# Side-chain choices in a minibinder for a GIY-YIG domain protein

The target is a GIY-YIG domain-containing protein, possibly a single domain of a longer chain. Its site spans helices, strands and loops, mixing aromatic side chains with charged ones.

Target sequence: MNIWYVSIMANKSNSVLYIGCSNNIGERVKEHKFKVFPRSFRAKYNCDKLVYFEEHKSGAEASKRELQMKKWKREWKLNLIKEMNESGSDISMNWNLNFNKLRR

Starting binder, 83 residues: SLYEKIKSAYNKIKSASSVEEIEQILKDYFNSLELPTSSSIDDVLDIVAELRIQGENEKAKVALDYLKKNYPEFETAIKEFLQ

The predicted pose of the binder on its target:
């Protein structure tokens, strides 16, 4: 079984939060940072910082959790972020992401 | 990669010559995913938005209608886009 992830991406100030899920969190993070469509409705919010993630055994569990979290109050999302990532910084900064190869 | 899949689907839709072709492109796109999720719907809504920016409003409408018809369980994401 592939591991699935539920993630929270944020803009620079952490004022905008985006909840997502994927079976390839590295590729999902790259997609947010590289922006396939720079003028799209999601790209304008610039949520390119990974501030939280959690693992799930299946896509169904991850998708269910994603939908639940999208309904949460902002404060609950911020509390969850603080538990894993007190500073609210980009967890993916040390990940080996090669953005230039995506653009070729 | 996810980036390439999304970009490829956009380019195919933009080049398509019929409603049926756009619908098949989207069917193939979602079939290429292990599981369509709310995030998958958001990726296609980005395609819809880009089509609109490029003046391809009829193709954008076809793609949006496809999502409404085939993925009603993600209607919250679709309604958020329409606002």

All structures and binding outcomes here are predicted by computation, not measured. Each variant carries replacements in the binder and is compared with the parent sequence, the best design up to that point.

## The loop before helix 3

Binder Leu35 rests against target Trp4 and Gly59. Should leucine 35 to phenylalanine be a priority when choosing binders to make?

Yes; predicted binding rises, and this variant becomes the parent sequence. The ring keeps both partners and reaches target Ala60 and Ser63, while binder Thr37 also meets Ser63. The larger side chain probably covers this patch more fully.

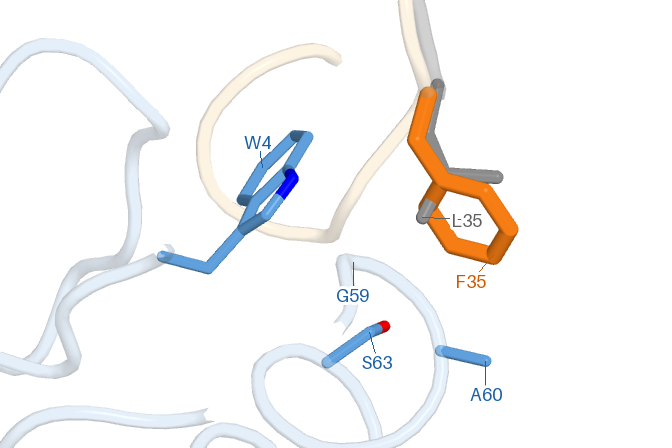
Leucine 35 (gray) to phenylalanine (orange), with target Trp4, Gly59, Ala60 and Ser63 (blue). In every panel, a dashed line is a polar contact in that particular model; a bond that most other predictions lack is treated as absent in the text.

## Helices 3 and 1

Binder Ile53 lies against target Arg39. Would the binder bind better or worse after isoleucine 53 to tyrosine?

Neither; binding is predicted to be similar, so the parent sequence stays. Tyrosine adds a hydrogen bond to Arg39, perhaps worth little where water competes for it.

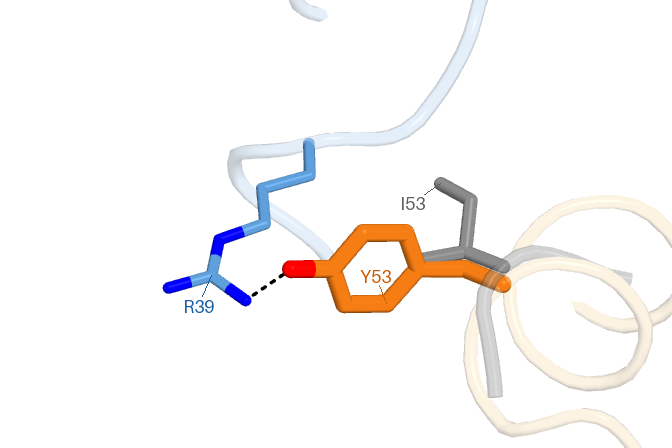
Isoleucine 53 to tyrosine, beside target Arg39.

Binder Asp46 forms a salt bridge with target Arg42, touches Ser40 and sits near the like-charged Glu31. Does aspartate 46 to arginine weaken or strengthen binding?

Neither; modelled binding is steady, and aspartate stays. Arginine pairs with target Glu31 and touches Phe37 and Tyr45, but approaches the positive Arg28. Salt bridges to target Arg42 disappear as binder Asp42 gains one to target Lys44, so gains and losses may cancel.

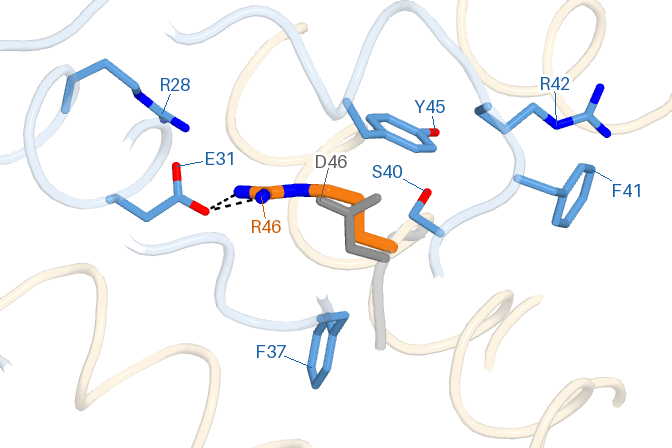
Aspartate 46 to arginine, among target Arg28, Glu31, Phe37, Arg42 and Tyr45.

Binder Ser38 touches target Lys70 and bonds through its backbone to Glu66; binder Ile47 leans on target Phe37. Is binding gained or reduced with serine 38 to valine plus isoleucine 47 to threonine?

Reduced, in the prediction, and neither is kept. Valine adds contact with target Leu67, but threonine only grazes Phe37, and binder Asp42 loses its salt bridge to target Lys70. Either replacement could be responsible.

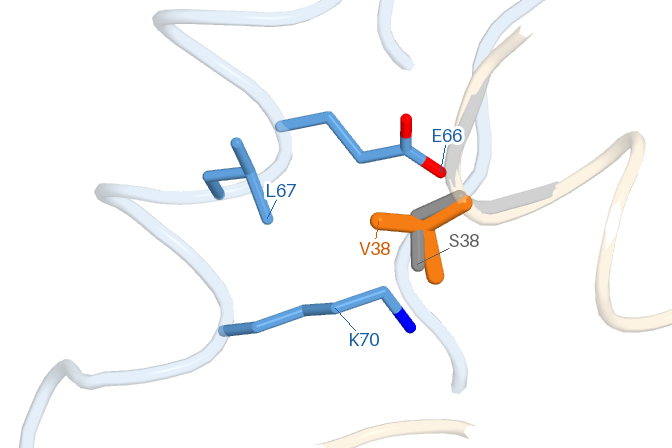
Serine 38 to valine, with target Glu66, Leu67 and Lys70.

Binder Lys7 brushes target Val36, while binder Ser40 has no lasting partner. If the parent sequence acquires lysine 7 to serine and serine 40 to methionine, which way does binding move?

Downward, the prediction suggests, so both are dropped. Serine still brushes Val36, and methionine scarcely reaches target Arg28. The cost may lie in the binder's loop, where Glu34 loses its hydrogen bond to target Asn23 and Thr37 leaves target Ser63.

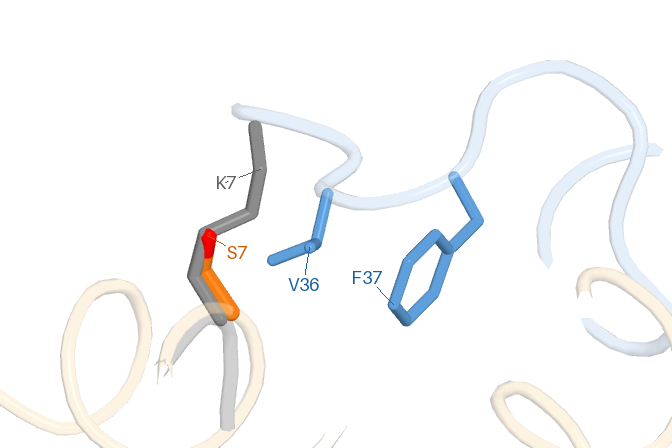
Lysine 7 to serine, near target Val36 and Phe37.

## The loops and the start of helix 3

Binder Phe35 covers target Trp4, Gly59, Ala60 and Ser63. Does phenylalanine 35 to aspartate deserve priority?

No; computed binding falls, and phenylalanine stays. Aspartate reaches only Trp4 and Gly59. Like the comparison with leucine, this suggests that the patch prefers a broad nonpolar surface.

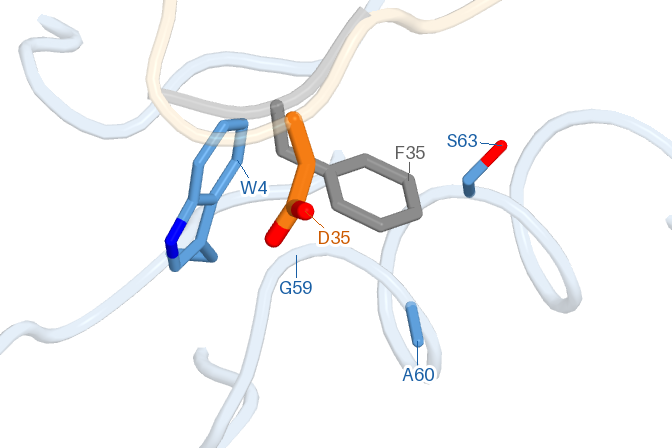
Phenylalanine 35 to aspartate, with target Trp4, Gly59, Ala60 and Ser63.

Binder Ser39 hydrogen-bonds to target Glu66 and the backbone of Cys21. Would binding be better or worse after serine 39 to aspartate?

Worse, by prediction, so serine remains. Aspartate gains salt bridges to target Arg28 and Arg42 and a hydrogen bond to Tyr18. However, it puts a negative charge beside Glu66 where a hydroxyl donated a hydrogen bond, which probably outweighs those gains.

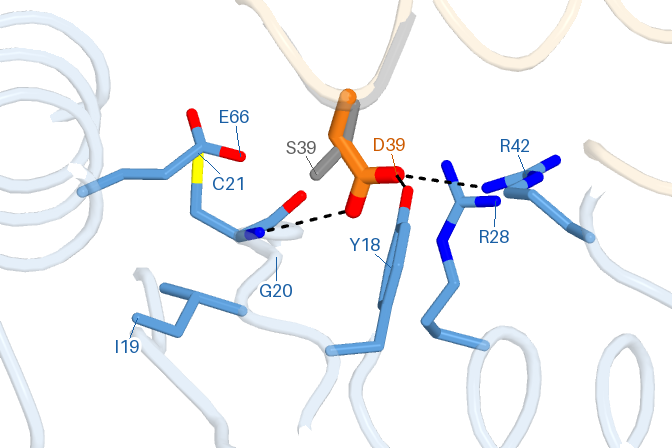
Serine 39 to aspartate, among target Tyr18, Cys21, Arg28, Arg42 and Glu66.

Binder Phe74, in a loop, sits against target Leu67. Does phenylalanine 74 to isoleucine weaken or strengthen binding?

It weakens predicted binding and is not kept. Isoleucine makes no consistent target contact, probably because it lacks the ring's reach.

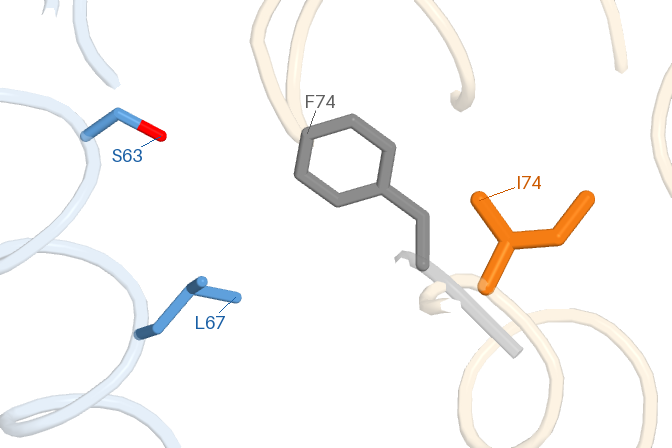
Phenylalanine 74 to isoleucine, near target Ser63 and Leu67.

Binder Ile6 touches target Phe37, and binder Ser38 meets target Glu66 and Lys70. Is binding gained or reduced with isoleucine 6 to valine plus serine 38 to phenylalanine?

Modelled binding is reduced, and the parent sequence stands. Valine retains Phe37 and phenylalanine adds target Leu67, but binder Asp42 again loses its salt bridge to Lys70. Bulk at position 38 may disturb that pairing, though neither variant tests it alone.

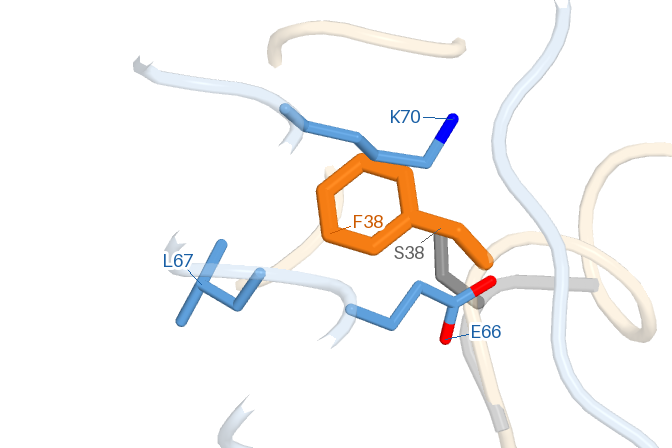
Serine 38 to phenylalanine, with target Glu66, Leu67 and Lys70.

## Around target Glu31, Phe37 and Phe41

Binder Tyr3 contacts target Phe34, Val36 and Leu102, bonding to the latter's backbone. Binder Asp46 pairs with target Arg42 near Glu31. Should tyrosine 3 to isoleucine with aspartate 46 to glutamine be prioritized?

Yes; expected binding rises, and both enter the parent sequence. Isoleucine lies against target Lys30, Glu31, Phe34 and Val36, while glutamine hydrogen-bonds to Glu31 and touches Phe37 and Arg42. Relief of charge repulsion or a closer fit of helix 1 could explain the gain; their shares cannot be separated.

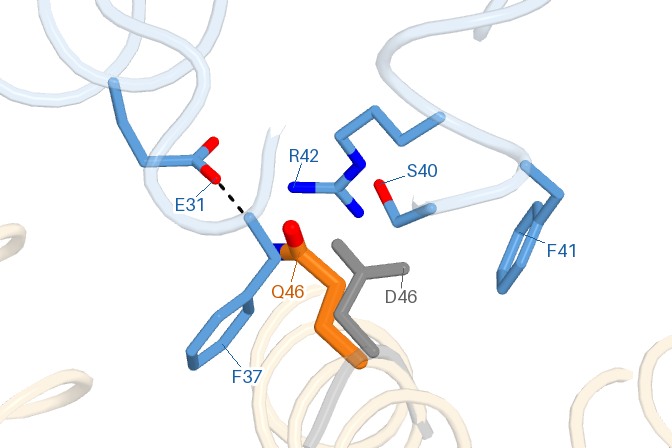
Aspartate 46 to glutamine, among target Glu31, Phe37, Ser40 and Arg42.

Binder Glu50 rests on target Phe37. Supposing the parent sequence takes glutamate 50 to lysine, where does binding go?

Most likely downward, as computed, so glutamate stays. Lysine still touches Phe37, while binder Ile6 loses contact with target Glu31. The contacts explain little, although a positive charge may be unwelcome near target Arg39.

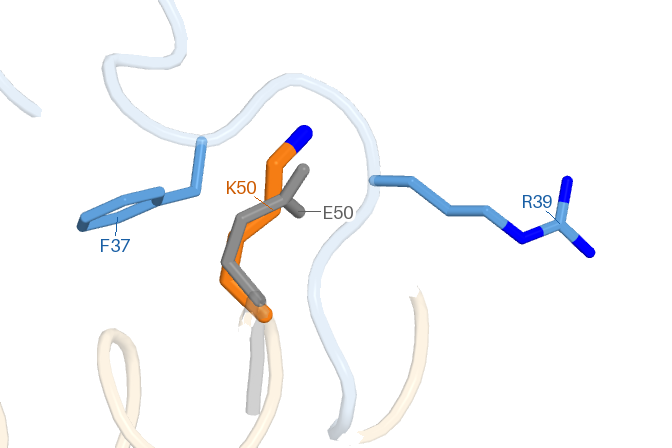
Glutamate 50 to lysine, beside target Phe37 and Arg39.

Binder Ala49 touches target Phe41. Would the binder bind better or worse after alanine 49 to aspartate?

Better, according to the prediction, and the replacement is carried forward. Aspartate hydrogen-bonds to the backbone of Phe41, and binder Ile3 gains contact with target Leu102. A short carboxylate suits a backbone amide and may help anchor this target loop.

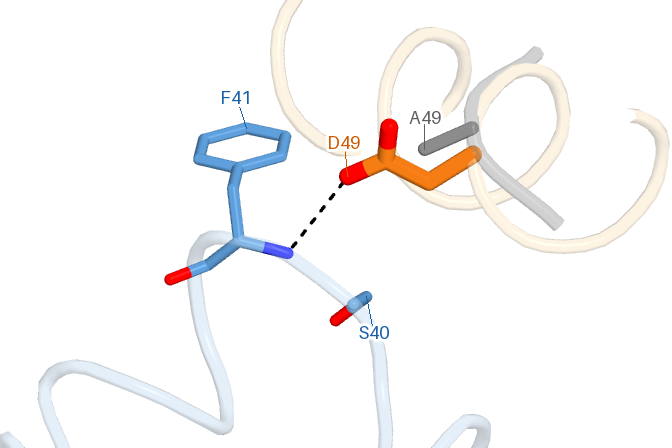
Alanine 49 to aspartate, with target Ser40 and Phe41.

Binder Asp49 now holds the backbone of target Phe41. Does aspartate 49 to phenylalanine weaken or strengthen binding?

It weakens modelled binding, so aspartate remains. The ring lies against target Ser40 and Phe41 but gives up the hydrogen bond, suggesting that this bond matters more than added nonpolar contact.

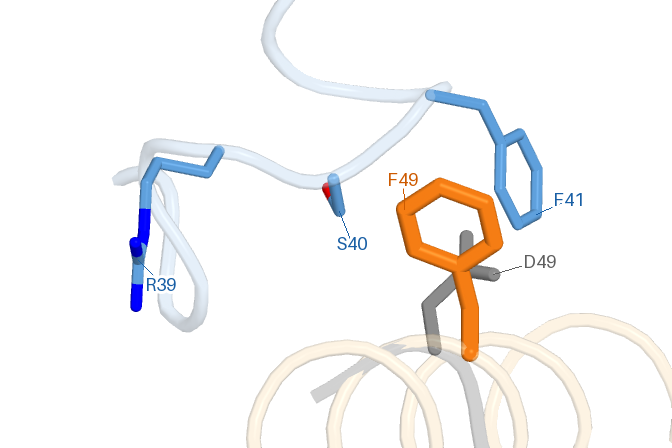
Aspartate 49 to phenylalanine, with target Arg39, Ser40 and Phe41.

## The target's strands and neighboring surfaces

Binder Glu34 hydrogen-bonds to target Asn2, Trp4 and Asn23. Is binding gained or reduced with glutamate 34 to phenylalanine?

Predicted binding is reduced, and glutamate is retained. The ring only skims those residues and cannot replace the hydrogen bonds, the likely reason it fares differently from its neighbor at position 35.

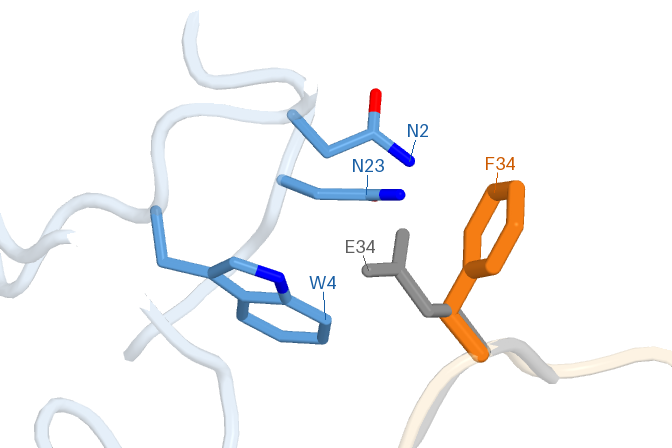
Glutamate 34 to phenylalanine, near target Asn2, Trp4 and Asn23.

Binder Thr37 nestles against target Trp4, Cys21 and Ser63, while binder Ser39 bonds to target Cys21 and Glu66. Which way would binding move with threonine 37 to lysine and serine 39 to methionine?

Sharply downward, in the prediction, and both are discarded. Lysine finds no stable partner. Methionine touches target Tyr18, Gly20, Cys21 and Arg28 but forfeits serine's hydrogen bonds, and binder Glu34 and Phe35 lose contacts too. One or both long side chains probably unseat this stretch.

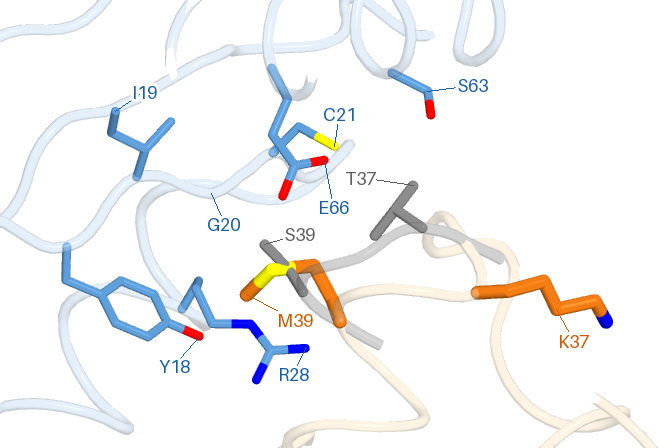
Serine 39 to methionine and threonine 37 to lysine, with target Tyr18, Cys21, Arg28, Ser63 and Glu66.

Binder Ser39 still bonds to target Cys21 and Glu66, but the parent sequence has changed since aspartate was tried there. Is serine 39 to aspartate worth prioritizing in this background?

No; computed binding falls steeply, and serine stays. The salt bridges to target Arg28 and Arg42 form again, while binder Glu34 loses its hydrogen bond to target Trp4. Repulsion from Glu66 remains a plausible cause.

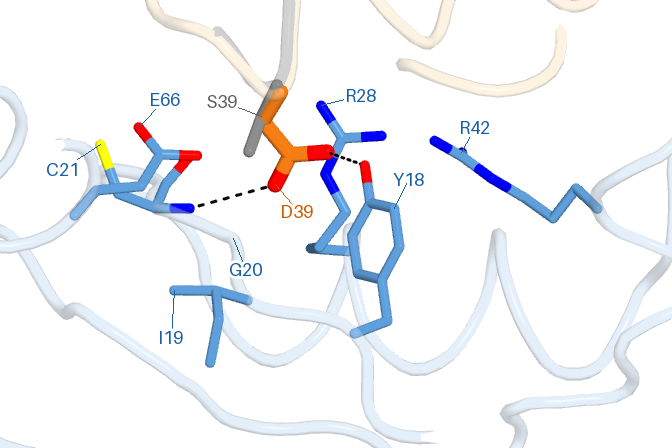
Serine 39 to aspartate, with target Tyr18, Cys21, Arg28, Arg42 and Glu66.

Binder Leu2 lies along target Glu27, Arg28 and Glu31, and binder Leu45 meets target Phe41. Would binding be better or worse after leucine 2 to valine and leucine 45 to alanine?

Far worse, as modelled, so both leucines stay. Valine loses Arg28 and a backbone hydrogen bond to Glu27, alanine falls short of Phe41, and binder Ile47 leaves target Phe37. The shorter side chains probably loosen the fit, though neither can be blamed individually.

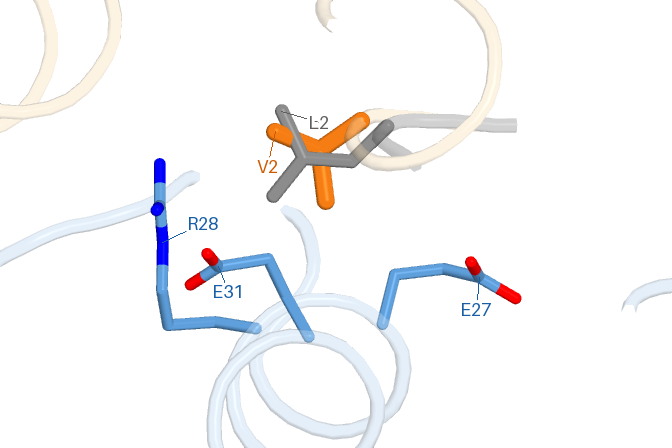
Leucine 2 to valine, beside target Glu27, Arg28 and Glu31.

## The whole interface

The best design, predicted to bind far better than the start, combines tyrosine 3 to isoleucine, leucine 35 to phenylalanine, aspartate 46 to glutamine and alanine 49 to aspartate.

Its sequence: SLIEKIKSAYNKIKSASSVEEIEQILKDYFNSLEFPTSSSIDDVLQIVDELRIQGENEKAKVALDYLKKNYPEFETAIKEFLQ

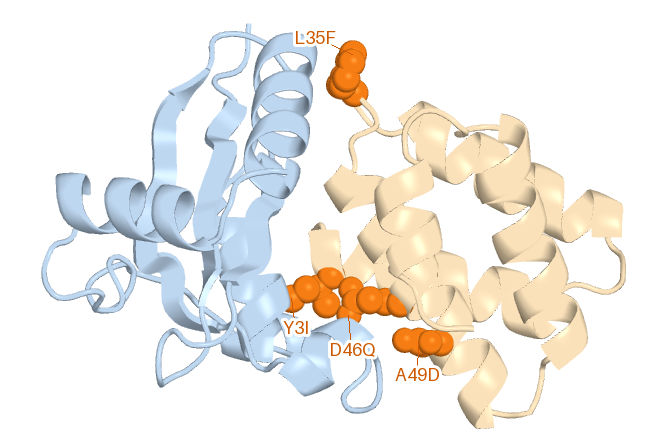
The final complex, with the target pale blue, the binder pale orange and side chains that differ from the start as orange spheres.

The predictions favor aromatic rings at binder position 35, against target Trp4 and its neighbors, and at 74, against target Leu67. They also favor well-placed hydrogen bonds: glutamate at 34 for target Asn2, Trp4 and Asn23, serine at 39 for target Cys21 and Glu66, and aspartate at 49 for the backbone of target Phe41.

Paired replacements give less certain support to the binder's nonpolar Leu2, Ile3, Leu45 and Ile47, compact Thr37 and Ser38, and neutral Gln46.

In the binder, the predictions argue against aspartate at 35 or 39, phenylalanine at 34 or 49, and lysine at 50. Extra contacts alone do not reliably raise predicted binding, especially when they displace a hydrogen bond or bring like charges together.